The target is subunit IIA of a PTS sugar transporter from Verrucomicrobiaceae, possibly a single domain of the full protein.

Target sequence: MQLASILTEQHIVPDMKSEDHWSAIAELVNYLDSQNLLAQESAPDVLAALEERERMTSTGIGSGVAIPHAFSEKIDHIIPVFGRSKTGIDFEAVDNCPVKFVILFIVPKAEYHMHLQTLAAIAKMFNNCTIRKDLIEAPDSAAILEILSRKASR

Starting binder, a 65-residue minibinder: QESEEFLEEMEKFLEEMFEMLAKDLRKEAKKNGKPISEKEVEKFIMIVESLIKIVKVDAKILLKQ

Modelled complex:
């Protein structure tokens, strides 16, 4: 599975404003709601689930990447959003570095194999330092999506 | 059963993660023209440990019935 196969330009926030992981999660959930990408009136429940999961362990995995996520019994497909912060977000990441790429997703609880595939796709993409550099320099969401759509080199 | 299938998929995920991180280390060494430093190795170990921790928490949520 490629990460770009679940993203469109509508699922991208190219200039996040938040400075910590709690406000970053809220910013992205509010964005999804504003784009009508969440079920009507579900944003408070989605936010609560994401906050509960993040409280158990930080999802800042290092190299400027965070993967806040939650499971839901009320959806039948993954709902993703990709956020970029050029200034960095304190996610309490394992390497103590600011997070510049937040991949937030809500996963159907019955789809645990899809969840693991999604985590693998994120790790594979963001393990590439050239991809991370290009994403920082991208001018807009269309450029970001183009970069995320690239096949693994070599 | 279901728990065995999830554990097998989790093991496959971890194996793929380890291989990808090793590949990235080799690419960085080629790009810089230098052997991989101990600091770069420690950085990747921290990333792998973080992912293991995340997946362990997720497994508790998903296997709890």

The site on the target includes a helical stretch from Y112 to N127, the strand residues H69 and F71, helical R53 and M56, and loops carrying T57 to S63, V94, D95 and K109. The binder lays two helices across it. All structures and binding effects described here are computed, not measured. Each trial is compared with the reference, the best design so far, beginning with the starting binder.

## Trial 1: positions 9 and 24

Mutating E to D at position 9 and D to R at position 24 leaves predicted binding about the same. In the binder's first helix, the shorter D9 rests against target Y112 instead of H113. R24 forms a hydrogen bond with target N127, which D24 only grazed. The new bond brings no net gain in this pairing, and neither mutation is kept.

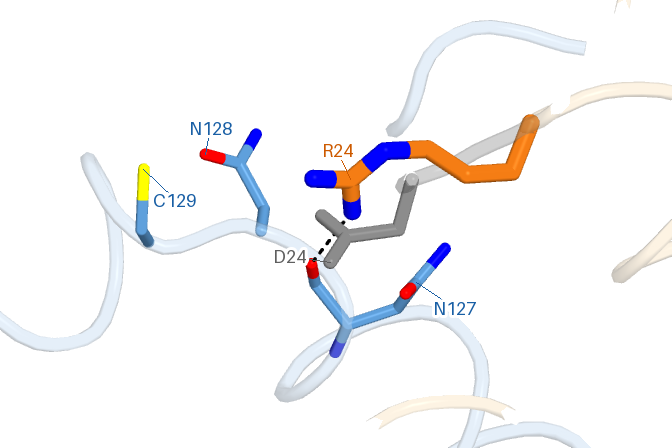
D to R at position 24 near target N127, N128 and C129, with the old side chain gray, the new one orange and target residues blue. The close-ups each come from a single predicted structure, whose polar contacts are dashed; the discussion ignores those that don't recur across predictions.

## Trial 2: positions 58 and 61

D to Y at position 58, with I to W at position 61, is predicted to impair binding severely. In the reference, D58 on the second helix forms a salt bridge with target R53, hydrogen bonds to H69 and H115, and packs against H69 and F71. Binder I61 lies against target M56. The variant cannot be placed reliably on the target. Lost charge and added bulk are both plausible causes, and the pair is discarded.

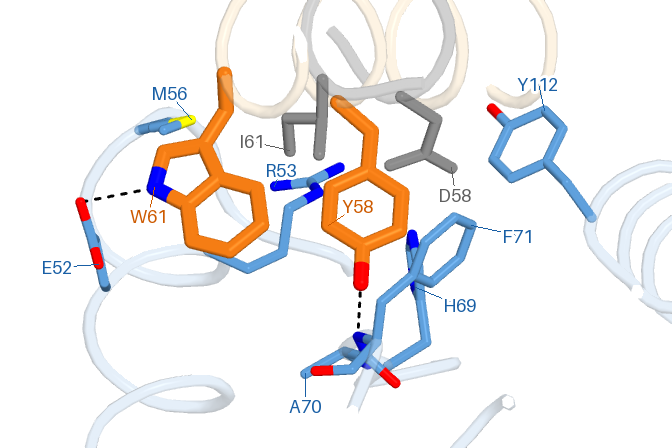
D to Y at position 58 and I to W at position 61, with target R53, M56, H69 and F71.

## Trial 3: positions 20 and 54

With M to Q at position 20 and I to K at position 54, the design ranks far lower. Binder M20 ordinarily touches target A123 and K124, while I54 nestles against target T59 and I67 and makes a backbone hydrogen bond to R53. No dependable bound structure emerges. Both mutations put polar groups where nonpolar side chains packed, which may make burial costly. The reference stands.

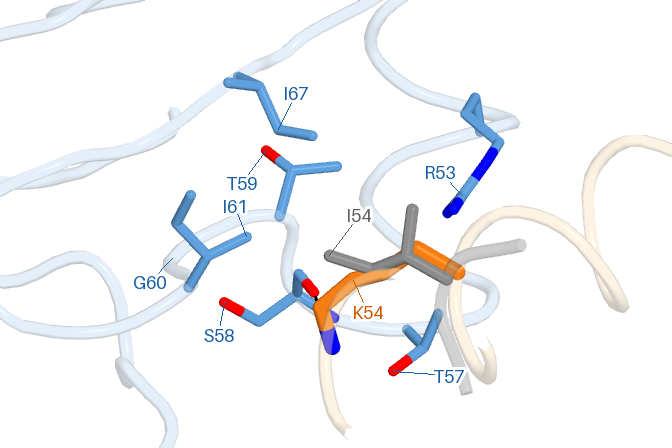
I to K at position 54, with target R53, T59, I61 and I67.

## Trial 4: positions 46 and 47

M to N at position 46 and I to L at position 47 are together predicted to improve binding. On the second helix, N46 keeps the contact with target V94 but gives up D95. L47 packs against target I61, which I47 scarcely reached, while binder L51 loses its contact there. Elsewhere, binder E9 gains a hydrogen bond to target H113, and binder D24 a salt bridge to target K124.

Leucine's branching may suit this loop better, though the gain cannot be assigned to one mutation. This variant becomes the reference.

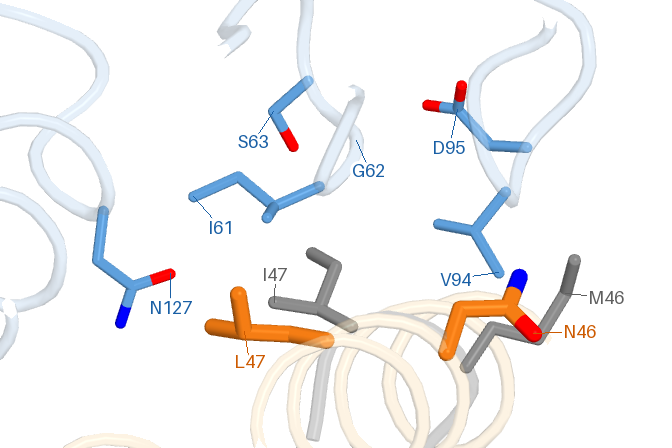
M to N at position 46 and I to L at position 47, with target I61, S63, V94 and D95.

## Trial 5: positions 21 and 53

Changing L to F at position 21 and K to L at position 53 is expected to hurt. F21 packs against target K124, whereas L21 only brushed N127. Binder position 53 stays at the fringe of target T57, and binder N46 loses touch with target V94. The aromatic ring may nudge the binder out of place, but the contacts give no firm explanation. Both mutations are dropped.

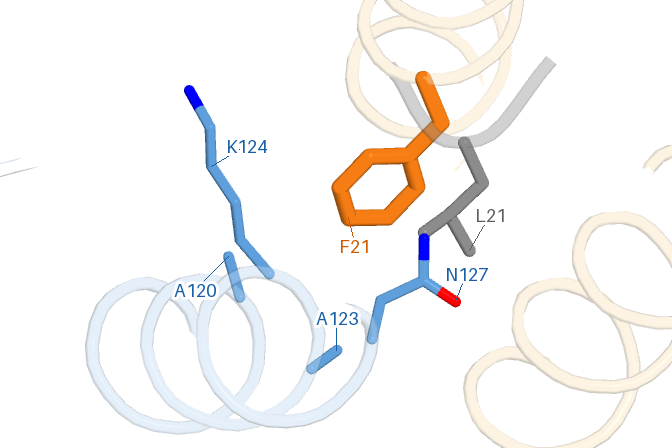
L to F at position 21, with target A120, A123, K124 and N127.

## Trial 6: positions 17 and 58

The variant with M to L at position 17 and D to Y at position 58 is predicted to bind much worse. It has no reliable placement, so whether L17 could take over from M17 against target A120 is unknown. Y58 has now accompanied the same result with different partners, which suggests that a large neutral ring cannot replace the carboxylate among target R53, H69 and H115. The reference is unchanged.

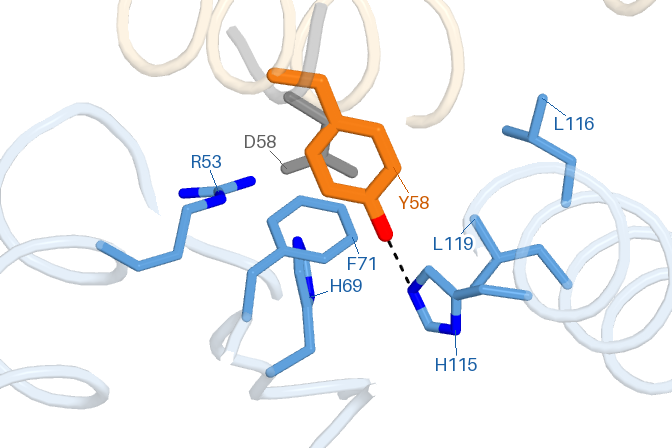
D to Y at position 58, with target R53, H69, F71 and H115.

## Trial 7: positions 47 and 58

L to I at position 47, combined with D to V at position 58, is predicted to weaken binding greatly. The model finds no convincing complex. Returning to I47 may sacrifice packing on target I61, but the starting binder docks with that residue, so V58 is the likelier cause. Valine is compact, yet its side chain offers neither a charge for target R53 nor hydrogen bonds for the histidines. Neither mutation is retained.

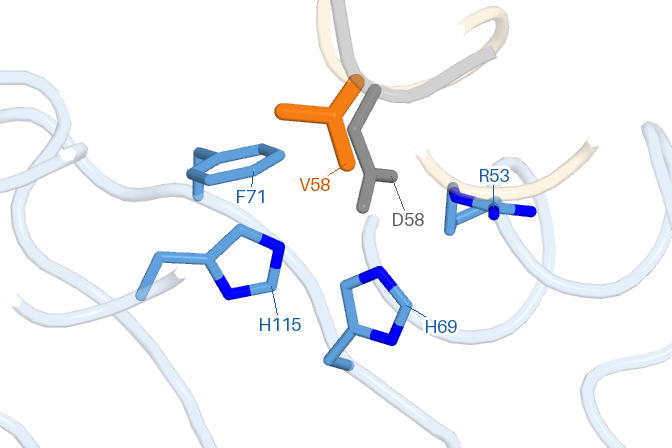
D to V at position 58, with the variant laid onto the earlier design's pose beside target R53, H69, F71 and H115.

## Trial 8: positions 17 and 43

Pairing M to L at position 17 with K to D at position 43 is predicted to strengthen binding. L17 touches target A123 as well as the A120 that M17 covered, and binder L21 now packs on target K124. The small alanines leave a shallow nonpolar surface that leucine may fit well.

D43 sits near the like charge of target D95, where K43 had no stable contact, and binder D24 loses its salt bridge to target K124. Better packing may outweigh these apparent costs. Both mutations enter the reference, and the tolerance of L17 here points further to Y58 as the problem in trial 6.

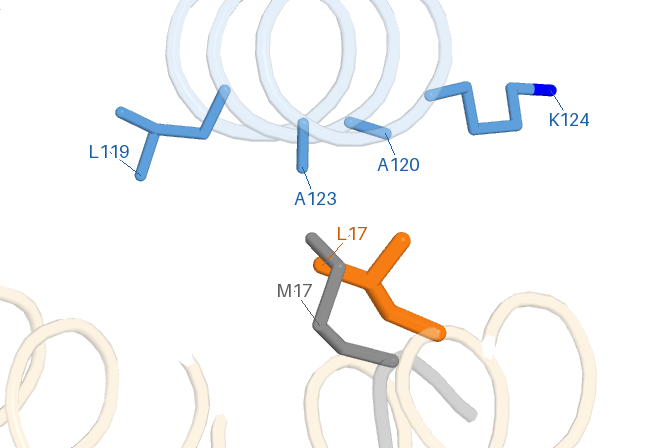
M to L at position 17, with target L119, A120, A123 and K124.

## Trial 9: positions 9 and 10

The design ranks higher with E to M at position 9 and M to N at position 10. E9 packed against and hydrogen bonded to target Y112 and H113, while M9 simply packs on Y112. N10 gives up the contact M10 made with target L116, and instead both touches Y112 and hydrogen bonds to it. Binder L62 also gains contact with that tyrosine.

Tyrosine offers a ring for packing and a hydroxyl for hydrogen bonding, and this nonpolar and polar pair may serve both well. The two mutations are carried forward.

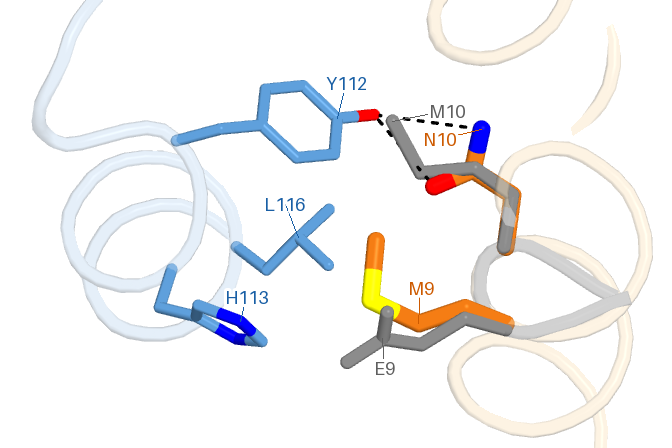
E to M at position 9 and M to N at position 10, with target Y112, H113 and L116.

## Trial 10: positions 17 and 21

L to M at position 17 and L to I at position 21 are predicted to impair binding. M17 still meets target A120, as L17 does. However, L21 in the current reference spans target A123, K124 and N127, and I21 misses K124. Isoleucine branches closer to the backbone and may cover this patch less well, although the return to methionine could also contribute. Both leucines stay.

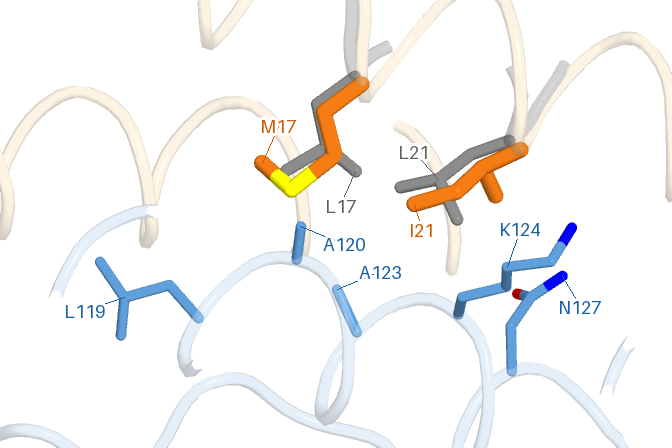
L to I at position 21 and L to M at position 17, with target A120, A123, K124 and N127.

## Trial 11: positions 31 and 54

Introducing K to E at position 31 and I to P at position 54 gives a design that ranks far lower. No trustworthy binding arrangement is found. K31 has no lasting contact with the target, so suspicion falls on P54. Proline tends to disrupt a helix, and here it could disturb both the backbone bond to target R53 and the packing on T59 and I67. The variant is set aside.

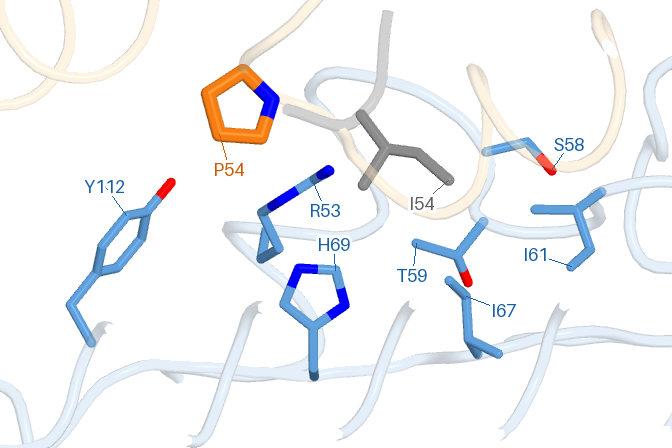
I to P at position 54, with the variant laid onto the earlier design's pose beside target R53, T59 and I67.

## Trial 12: positions 6 and 65

F to L at position 6, with Q to N at position 65, makes little difference to predicted binding. L6 packs on target Y112 as F6 does. At the binder's tail, the shorter N65 loses the hydrogen bond and packing that Q65 made with target K109. Along the first helix, binder M9, F13 and D24 gain contacts while L17 and L21 lose some. These changes may offset each other, and the reference is kept.

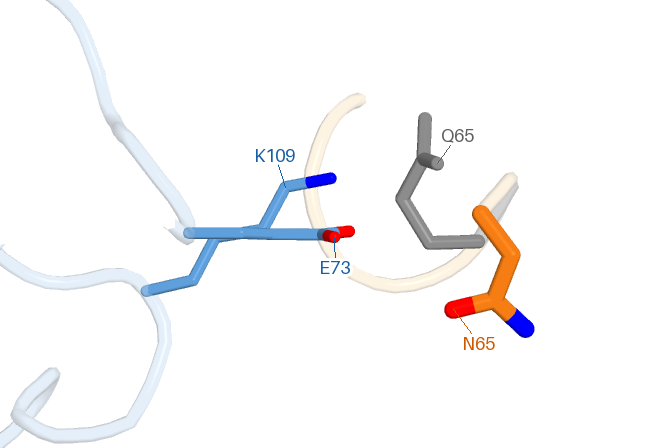
Q to N at position 65, with target E73 and K109.

## Trial 13: positions 31 and 62

Predicted binding holds roughly steady with K to E at position 31 and L to R at position 62. E31 only skims target R154. L62 packs against target F71, K109 and Y112, while R62 keeps Y112 and hydrogen bonds to the K109 backbone, perhaps compensating for lost packing. Neither mutation is adopted, but the tolerance of E31 supports proline as the cause in trial 11.

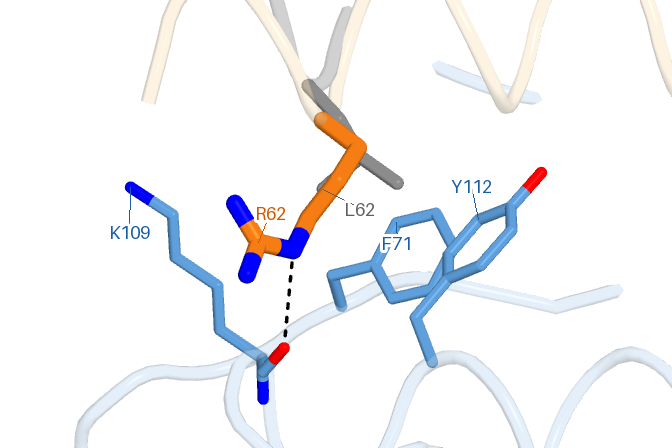
L to R at position 62, with target F71, K109 and Y112.

## Trial 14: positions 17 and 58

L to G at position 17 and D to N at position 58 are expected to hurt badly. The binder's position on the target becomes uncertain. Glycine has no side chain to cover target A120 and tends to destabilize helices. Asparagine has nearly the shape of aspartate but cannot form the salt bridge to target R53. Either loss could matter, and both mutations are rejected.

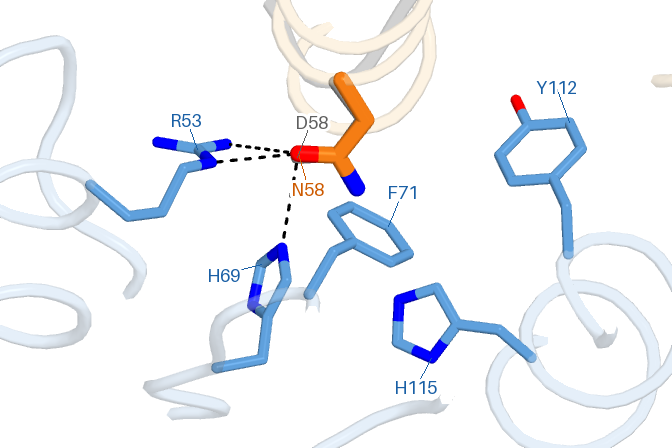
D to N at position 58, with target R53, H69, F71 and H115.

## Trial 15: positions 13 and 47

With F to M at position 13 and L to A at position 47, the design is predicted to bind far worse. The binder shifts on the target. F13 lay on target L116 and A120, whereas M13 lies on Y112 and L116. A47 leaves target I61 and makes only glancing contact with A123 and N127. Binder E16 and M20 move onto target L116, while binder F6 and N10 lose Y112. Shrinking a nonpolar side chain on each helix may remove the fit that holds the binder in register. The reference remains.

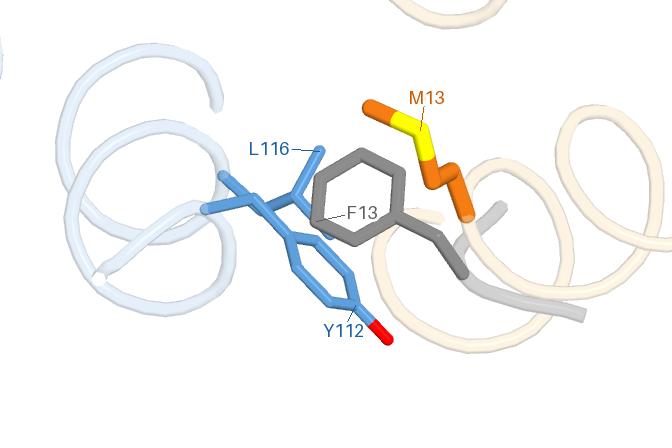
F to M at position 13 near target Y112 and L116, with the old binder laid onto the new pose.

## Trial 16: positions 47 and 58

L to F at position 47, together with D to S at position 58, is predicted to weaken binding sharply. F47 reaches both target I61 and A123, but binder N46 and S50 come away from target V94. S58 still hydrogen bonds to target R53 and H69 and touches F71, yet lacks the salt bridge and the bond to H115. As with the other replacements for D58, the missing charge is a likely cause, though the bulk of F47 may add to it. The pair is not kept.

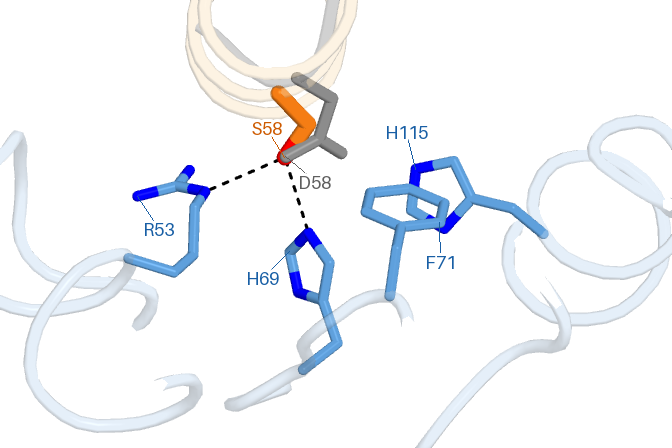
D to S at position 58, with target R53, H69, F71 and H115.

## Trial 17: positions 53 and 62

The design ranks about level after K to N at position 53 and L to A at position 62. N53 has only a faint contact with target T57, where K53 packed. A62 retains target Y112 but loses F71 and K109, and binder Q65 loses its hydrogen bond to K109. Binder I61 now packs on target F71, perhaps making up for the smaller neighbor. Both positions appear forgiving, and the reference stands.

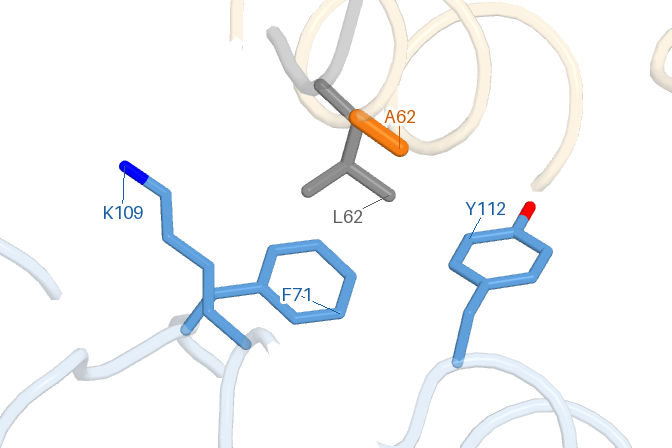
L to A at position 62, with target F71, K109 and Y112.

## Trial 18: positions 17 and 21

L to F at position 17 and L to N at position 21 are predicted to impair binding greatly. F17 extends beyond target A120 to A123 and K124, but N21 keeps only a slight touch on K124 from the patch L21 covered. Binder M9 also loses target Y112, and binder M20 loses target K124. The larger ring may displace the helix, and polar asparagine may be a poor cover for this surface. Both mutations are discarded.

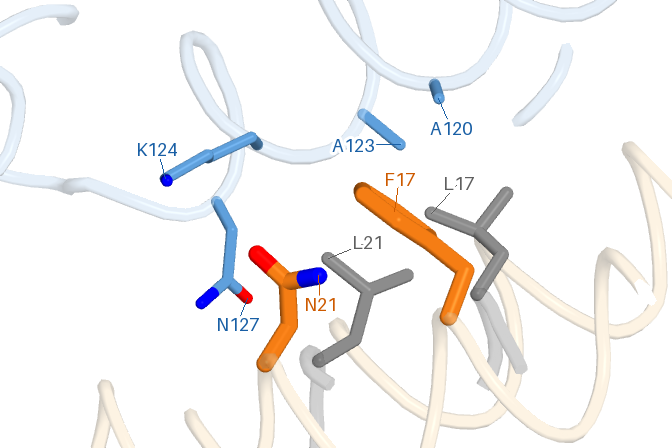
L to F at position 17 and L to N at position 21, with target A120, A123, K124 and N127.

## The design and its target

The best design is the one from trial 9, which carries M9, N10, L17, D43, N46 and L47. It ranks far higher than the starting binder, and its interface is predicted with confidence.

Final sequence: QESEEFLEMNEKFLEELFEMLAKDLRKEAKKNGKPISEKEVEDFINLVESLIKIVKVDAKILLKQ

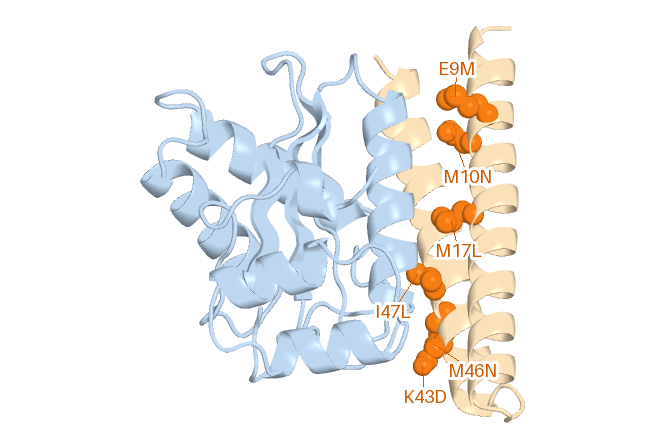
The final complex, with the target pale blue, the binder pale orange and side chains that differ from the start shown as orange spheres.

Because mutations come in pairs, preferences at single positions are inferences. Most consistently, the predictions favor aspartate at binder position 58, where its carboxylate meets target R53, H69 and H115. Every variant with Y, V, N or S there ranks far lower. On the same helix, they favor nonpolar I54 against target T59 and I67, and L47 against target I61, with N46 beside target V94.

On the binder's first helix, the predictions favor F13 over target L116 and A120, and leucines at 17 and 21 along the target surface from A120 to N127. M9 and N10 together supply packing and a hydrogen bond to target Y112. Binder positions 6, 24, 31, 53, 62 and 65 appear more tolerant, and extra hydrogen bonds at 24 or 62 bring no net predicted gain in the pairs tried.

The predictions argue against removing the charge at binder position 58, placing lysine or proline at 54, and exchanging the leucines at 17, 21 and 47 for much smaller, bulkier or polar side chains.